# Redesigning a minibinder against carnitinyl-CoA dehydratase

Target, a bacterial carnitinyl-CoA dehydratase: MSADIILAADHATFALPEISSGTIADAATLKLPKRIPYHIAMEMLFTGRWLDAAEAHRWGLINHVVPASDLMSKVRTIAVELAEGPPLVFAAIKEVARASENMNFQDALKRITSRQFPTVDRLYGRKIRSKGARAFSEKRKPIWRGH

Starting binder: DDEPPLVRIHRLGNETHLTREPSGDTLIIADGVMTLRDRSGRVVRRAREDDPLAREVERLFRAR

This is the structural model for those sequences.
């Protein structure tokens, strides 16, 4: 639930067993209906039914299903890609995505465009100053980069 | 045979955290260093990625 990316072996199964103990899963009750289709989430929460890896992937609970012998190889591939990526952009994406979960779209957009996210502010300050100066010197329109 | 059924990936600052279930062991990769932590947060092993001991850290993570 709290992960950015989730990979499973093809034999993995998923359930929220707390109902069988007469209680609720604190974080899962809050997050699961926002992560997968509401009706699927509610069935899991109410009944405790198990999903296999293929179904969990189908509903978007997890990113990848691979044979168990390939799991760590696939994990390493993704970890290397993340390590080689642009860390300031990644931080901005994560901050914006997490914060906006609790905002309506208009408020979230307004906060982004007014640079009220520290990571976005650092990203735009660096890119705008550099691109503007170079583009002016070359007499062409600025090109935005930062993905 | 003991391959984990699930690995969660978190990107936290400049760190990449790989948490395997059910053990809860986490492999943290940052600045050329690999750190293996158990479920309680205790550091089990640590090595630079270019050190031969890094393979041992990875093998320990895969085996748990």
């Amino acid at each position: 639930m709290s992960a950015d990316i989730i990979l499973a072996a093809d034999h993995a199964t998923f359930a929220l067993p707390e109902i069988s103990s007469g209680t609720i899963a604190d974080a899962a009750t809050l997050k699961l209906p926002k992560r997968i289709p509401y009706h699927i989430a509610m069935e899991m929460l109410f009944t405790g039914r198990w999903l296999d890896a293929a179904e969990a992937h189908r509903w978007g609970l997890i990113n990848h299903v691979v044979p168990a012998s390939d799991l760590m190889s696939k994990v390493r591939t993704i970890a290397v890609e993340l390590a080689e990526g642009p860390p300031l952009v990644f931080a901005a994406i994560k901050e914006v995505a997490r914060a906006s979960e609790n905002m309506n779209f208009q408020d979230a957009l307004k906060r982004i465009t007014s640079r009220q996210f520290p990571t976005v502010d650092r990203l735009y300050g660096r890119k705008i100053r550099s691109k503007g100066a170079r583009a002016f010197s070359e007499k062409r329109k600025p090109i935005w980069r930062g993905h | 045979d003991d391959e984990p059924p699930l690995v969660r990936i978190h990107r936290l600052g400049n760190e990449t955290h790989l948490t395997r279930e059910p053990s809860g062991d986490t492999l943290i990769i940052a600045d050329g260093v690999m750190t293996l932590r158990d479920r309680s947060g205790r550091v089990v092993r640590r090595a630079r990625e270019d050190d031969p001991l890094a393979r041992e850290v990875e093998r320990l993570f895969r085996a748990r």

All structures and effects on binding described here are computational predictions, not measurements.

## Trial 1: H10F

With H10F, predicted affinity stayed about level, and the starting design remained the reference. On the binder's first strand, H10 had touched target S2 and A3 and hydrogen-bonded to their backbone. Phenylalanine cannot form those bonds and leaned against target D4 instead, at no apparent net cost.

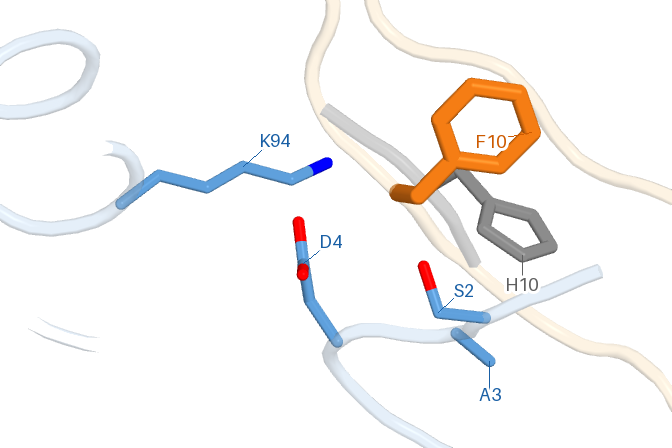
H10F near target S2, A3 and D4, with the old side chain gray, the new one orange and target residues blue. In every panel, a dashed line is a polar contact in that particular model; a bond that most other predictions lack is treated as absent in the text.

## Trial 2: P5V

When P5V was modeled, the complex was stabilized, and this variant became the reference. Position 5 kept its backbone hydrogen bond with target A9, while its side chain shifted from target H11 to A12. Binder P4 also reached target M72. Valine favors strands more than proline does, which may suit this end of the pairing between binder and target strands.

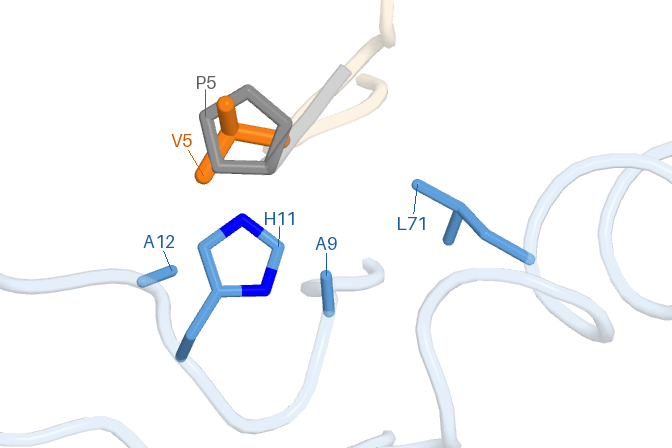
P5V with target A9, H11 and A12.

## Trial 3: L6V/R11Q/N14D

The L6V/R11Q/N14D variant was predicted to bind more tightly and became the reference. The shorter V6 retained target F14 but lost I6. Q11 preserved the backbone bonds to target D4 and K94 and the contacts with L82 and F90. In the adjoining binder loop, D14 settled against target P87, and on the second strand T16 met target A79. Less positive charge near target K94 may have helped, but no substitution was tested separately.

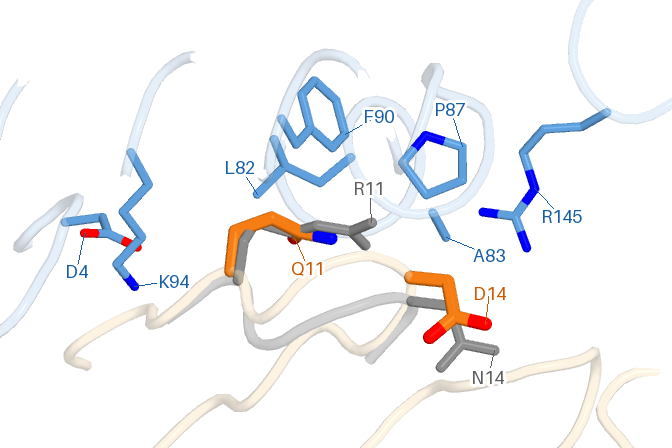
R11Q and N14D with target D4, L82, P87, F90 and K94.

## Trial 4: H10L/D14W/T16Y

Versus the reference, H10L/D14W/T16Y bound far worse in the prediction. L10 kept only target A3, and W14 left target P87 for G146. Y16 traded target A79 for L82, hydrogen-bonding to its backbone. Binder Q11 and L18 lost target F90 and A79, respectively, suggesting that the bulky rings disturbed the fit along the target's helices.

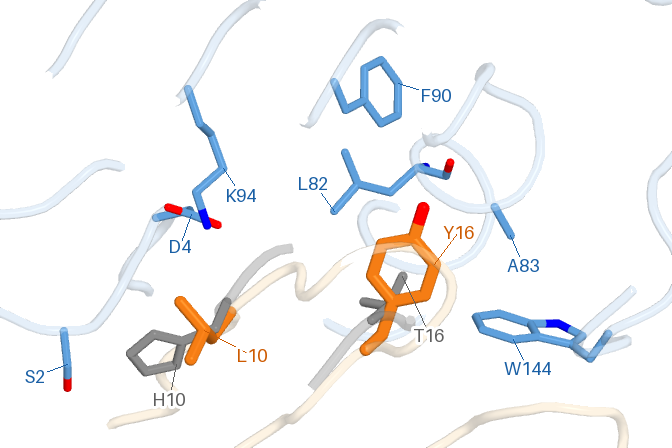
H10L and T16Y with target S2, D4, L82 and F90.

## Trial 5: P4F/V7F/I29Q

The model said P4F/V7F/I29Q greatly weakened the interface. F4 lost the proline's contact with target M72, while position 29 stayed marginal. F7 kept its backbone pairing with target L7 and added M72 to the valine's neighbors, target L71 and V75. The ring may have been too large for this hydrophobic patch, though its share of the loss is unknown.

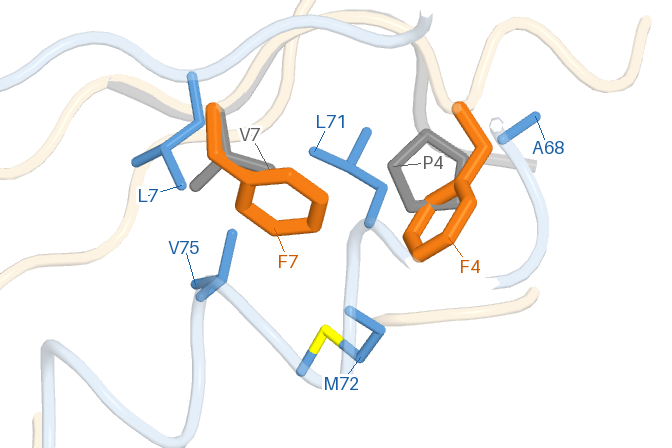
V7F and P4F with target L7, L71, M72 and V75.

## Trial 6: V5L/I9V/G13L

With V5L/I9V/G13L included, the binder was expected to underperform the reference. L5 moved from target A12 to H11, and L13 gained contact with target P87 and A91. Shortening I9 to valine preserved its backbone bonds and contact with target I5 but gave up L7 and I78, plausibly leaving a hydrophobic gap. Binder L18 also lost target A79.

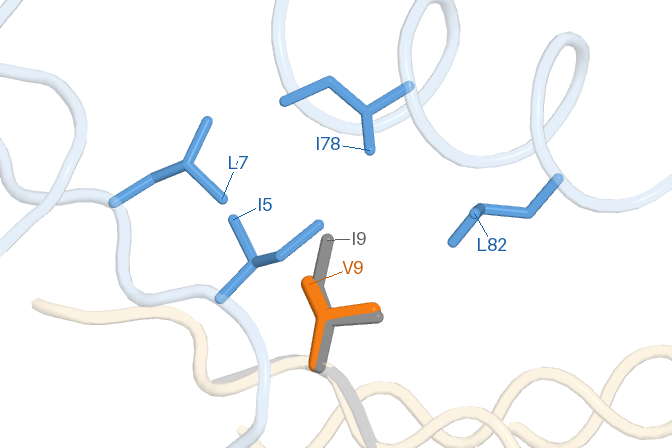
I9V with target I5, L7 and I78.

## Trial 7: Q11R/D14N/E58P

With Q11R/D14N/E58P, predicted affinity decreased. R11 made the same contacts as glutamine, but N14 drew back from target P87 and binder T16 lost target A79. P58 removed a salt bridge to target R76 and put a proline in the binder's helix. Either that or the two reversions could explain the decline.

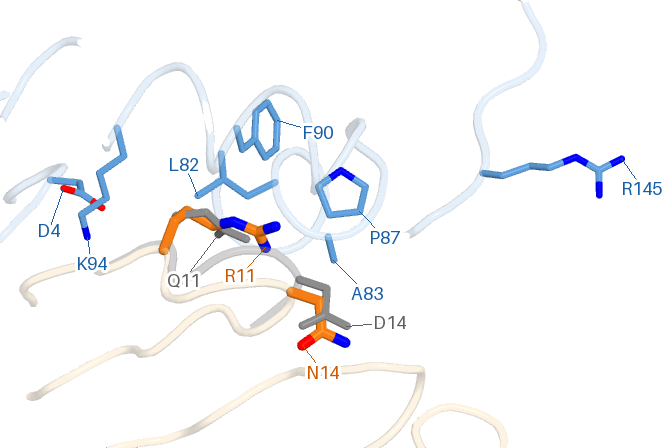
Q11R and D14N with target D4, P87, F90 and K94.

## Trial 8: H10F

When H10F was modeled on the current reference, the complex was essentially unaffected, and the substitution was not kept. Like histidine, F10 lay against target S2 and A3, and it also reached M1. Binder P4 gained target L71 while T16 lost target A79. Either ring seemed acceptable beside the target's N-terminus.

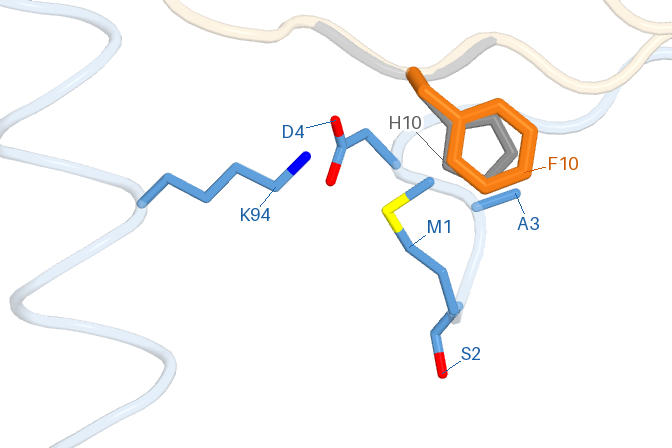
H10F with target M1, S2 and A3.

## Trial 9: R8W

The R8W variant was predicted to bind less tightly than the reference. Tryptophan kept the arginine's contact with target A3 and added I6, so the contacts do not explain the loss. A flexible, charged side chain may suit this strand position better than a rigid ring.

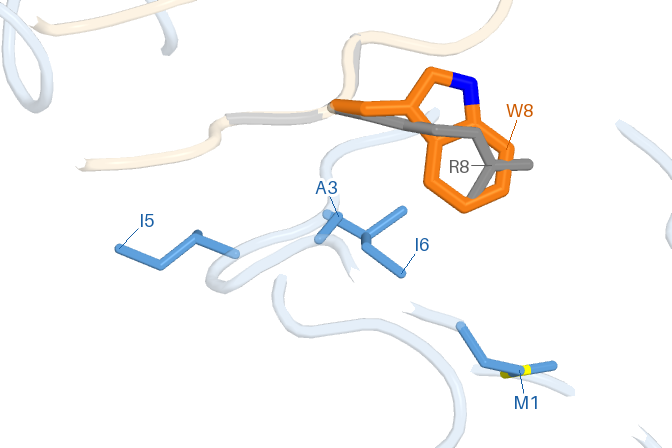
R8W with target A3 and I6.

## Trial 10: G13L/L18K/R62M

Versus the reference, G13L/L18K/R62M was computed to bind far worse. It could not be placed reliably on the target, so its contacts are unknown. L18 had covered target V75 and A79, a nonpolar surface that probably suits lysine poorly. Losing the loop's flexible glycine may also have hurt. R62 had touched target M72 near the like-charged R76, but any benefit from removing that charge was hidden.

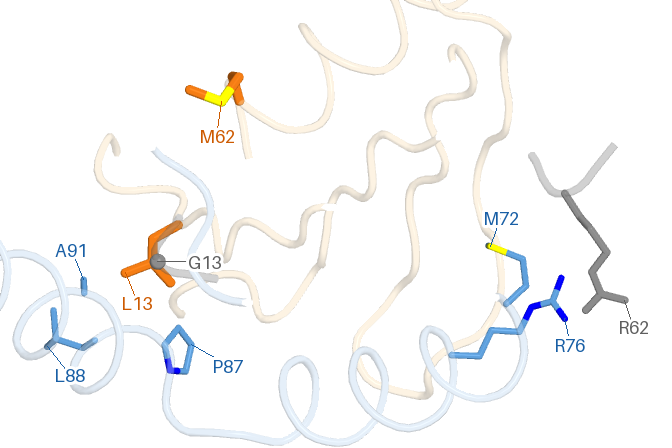
G13L and R62M with target M72, R76, P87 and A91.

## Trial 11: V5A/R8M/L18M

The model said V5A/R8M/L18M weakened the interface. A5 retained the backbone bond to target A9 but no longer reached A12. M8 touched target I6 as well as A3, and M18 kept the leucine's partners, target V75 and A79. The truncation at position 5 is a plausible cause, though it was not isolated.

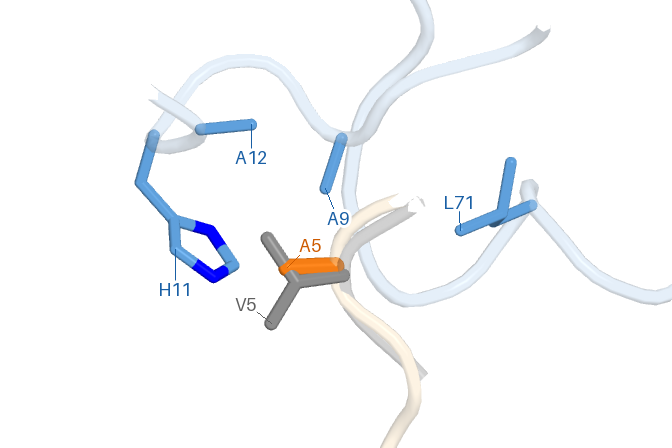
V5A with target A9, H11 and A12.

## Trial 12: P4E/G13A/L18F

With P4E/G13A/L18F included, the binder was expected to fall far short of the reference. E4 lost target M72, while A13 gained target P87. F18 still covered target V75 and A79, but nearby binder T16 lost A79. Charge beside a hydrophobic patch, a stiffer loop or crowding by the ring could each have contributed.

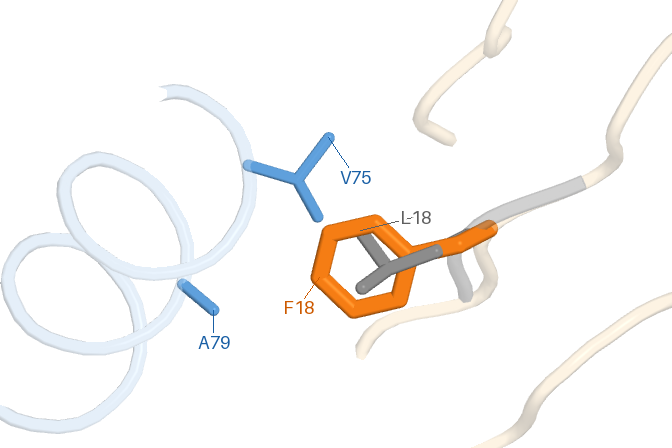
L18F with target V75 and A79.

## Trial 13: I9N/H10T/T16V

With I9N/H10T/T16V, predicted affinity dropped sharply, and no dependable bound structure emerged. In the reference, H10 touched target S2 and A3, T16 touched target A79, and I9 nestled among target I5, L7 and I78. A polar asparagine in that hydrophobic cluster is the likeliest culprit, although all three changed together.

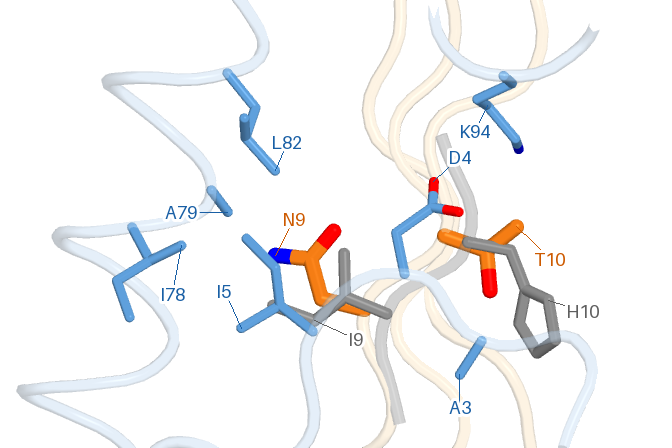
I9N and H10T with target A3, D4, I5 and I78.

## Trial 14: D1S/H10F/L53D

When D1S/H10F/L53D was modeled, the complex was stabilized, and the variant became the reference. F10 kept the histidine's contacts with target S2 and A3, while binder T16 lost target A79. Positions 1 and 53 had no consistent target contact before or after. Since H10F alone had been neutral, the other substitutions or the combination presumably mattered, in a way the contacts do not reveal.

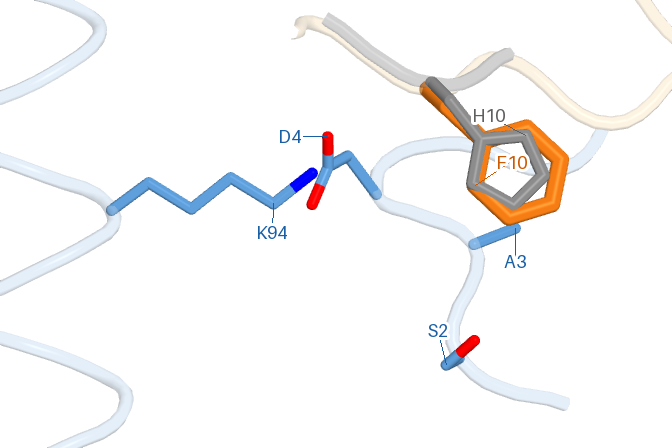
H10F with target S2, A3 and D4.

## Trial 15: I9F/Q11N/L18A

The I9F/Q11N/L18A variant was predicted to bind far less tightly than the reference. F9 kept the isoleucine's contacts and spread onto target V75, A79 and L82, while A18 largely withdrew from V75 and A79. N11 lost target L82, and binder D14 lost target P87. The larger ring apparently could not make up for the shortened side chains, or was itself a poor fit.

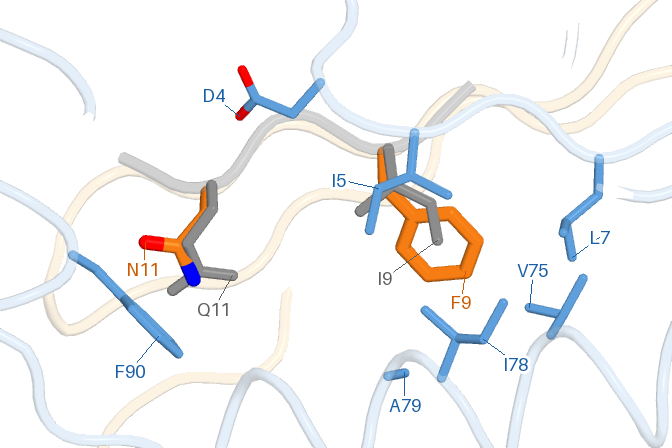
I9F and Q11N with target I5, L7, V75, I78, A79 and F90.

## Trial 16: V7N

Versus the reference, V7N bound far worse in the prediction, with no trustworthy placement on the target. V7 had paired with the backbone of target L7 and rested against L71 and V75. Asparagine is similar in size but polar and less suited to strands, so this site probably needs a hydrophobic strand former.

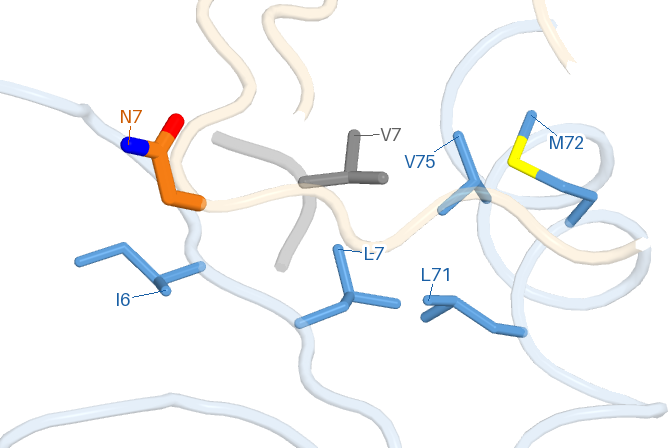
V7N laid onto the earlier design's pose, with target L7, L71 and V75.

## Trial 17: H17Q

The model said H17Q left the interface about as strong, and the reference stood. Neither side chain at this second-strand position engaged the target consistently, which likely explains the tolerance. Binder P4 picked up target L71 without evident benefit.

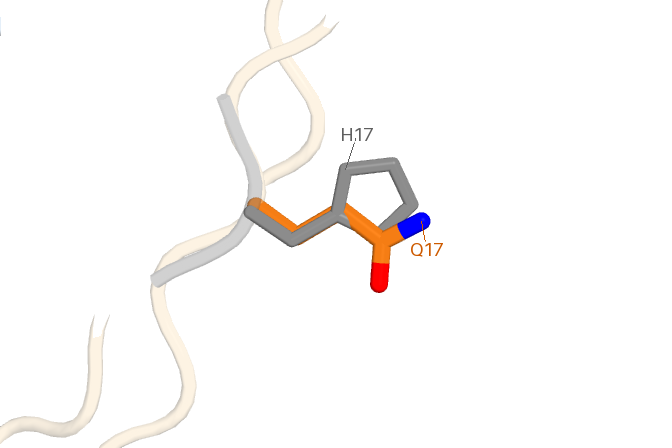
H17Q, with no target residue close enough to be drawn.

## Trial 18: P4Y/V5I/R8I

With P4Y/V5I/R8I included, the binder was expected to underperform the reference by a wide margin. Y4 added target L71 to M72, I5 added target H11 to A12, and binder T16 regained target A79. Meanwhile, I8 lost the contact with target I6 that arginine made in this reference, and binder F10 lost target A3. These modest shifts do not readily account for so large a decline.

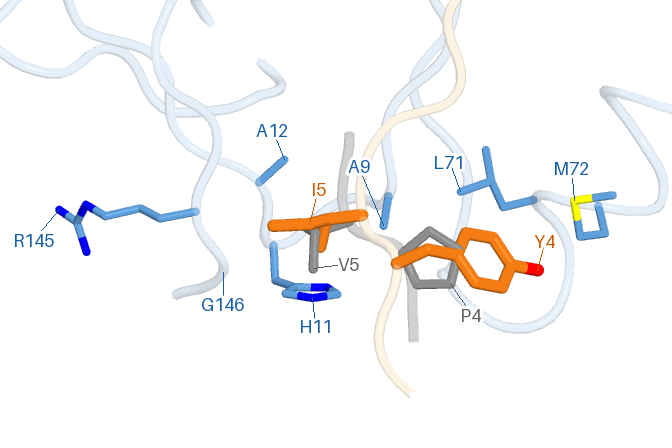
V5I and P4Y with target A9, H11, A12, L71 and M72.

## What the target wants from a binder

The best design came from trial 14. It carried D1S/P5V/L6V/H10F/R11Q/N14D/L53D and was predicted to bind far better than the start, with a confidently modeled interface.

Final binder: SDEPVVVRIFQLGDETHLTREPSGDTLIIADGVMTLRDRSGRVVRRAREDDPDAREVERLFRAR

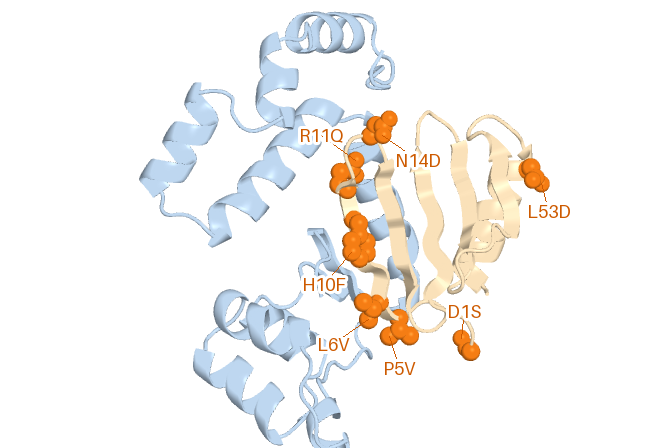
The final complex, with the target pale blue, the binder pale orange and side chains that differ from the start as orange spheres.

The predictions favor a binder strand that pairs with the target's strand, through backbone bonds from binder positions 5, 7, 9 and 11 to target A9, L7, I5 and D4. They favor branched hydrophobic side chains along it: V5 against target A12, V7 against target L71 and V75, and I9 among target I5, L7 and I78. Single substitutions directly support valine over proline at 5, valine over asparagine at 7 and arginine over tryptophan at 8. Position 10 accepted histidine or phenylalanine.

On the less direct evidence of combined substitutions, the predictions favor binder L18 over target V75 and A79, Q11 beside target L82 and F90, and D14 at target P87. They also favor keeping binder P4, G13 and the E58 salt bridge to target R76. Binder V6 rested on target F14, and F61 and R62 on target M72.

The predictions argue against polar residues at binder positions 7, 9 and 18, and against shrinking 5, 9 or 18. Added bulk was no remedy, since variants with aromatic residues at 4, 7, 8, 9, 14, 16 or 18 all fared worse, even when they touched more of the target.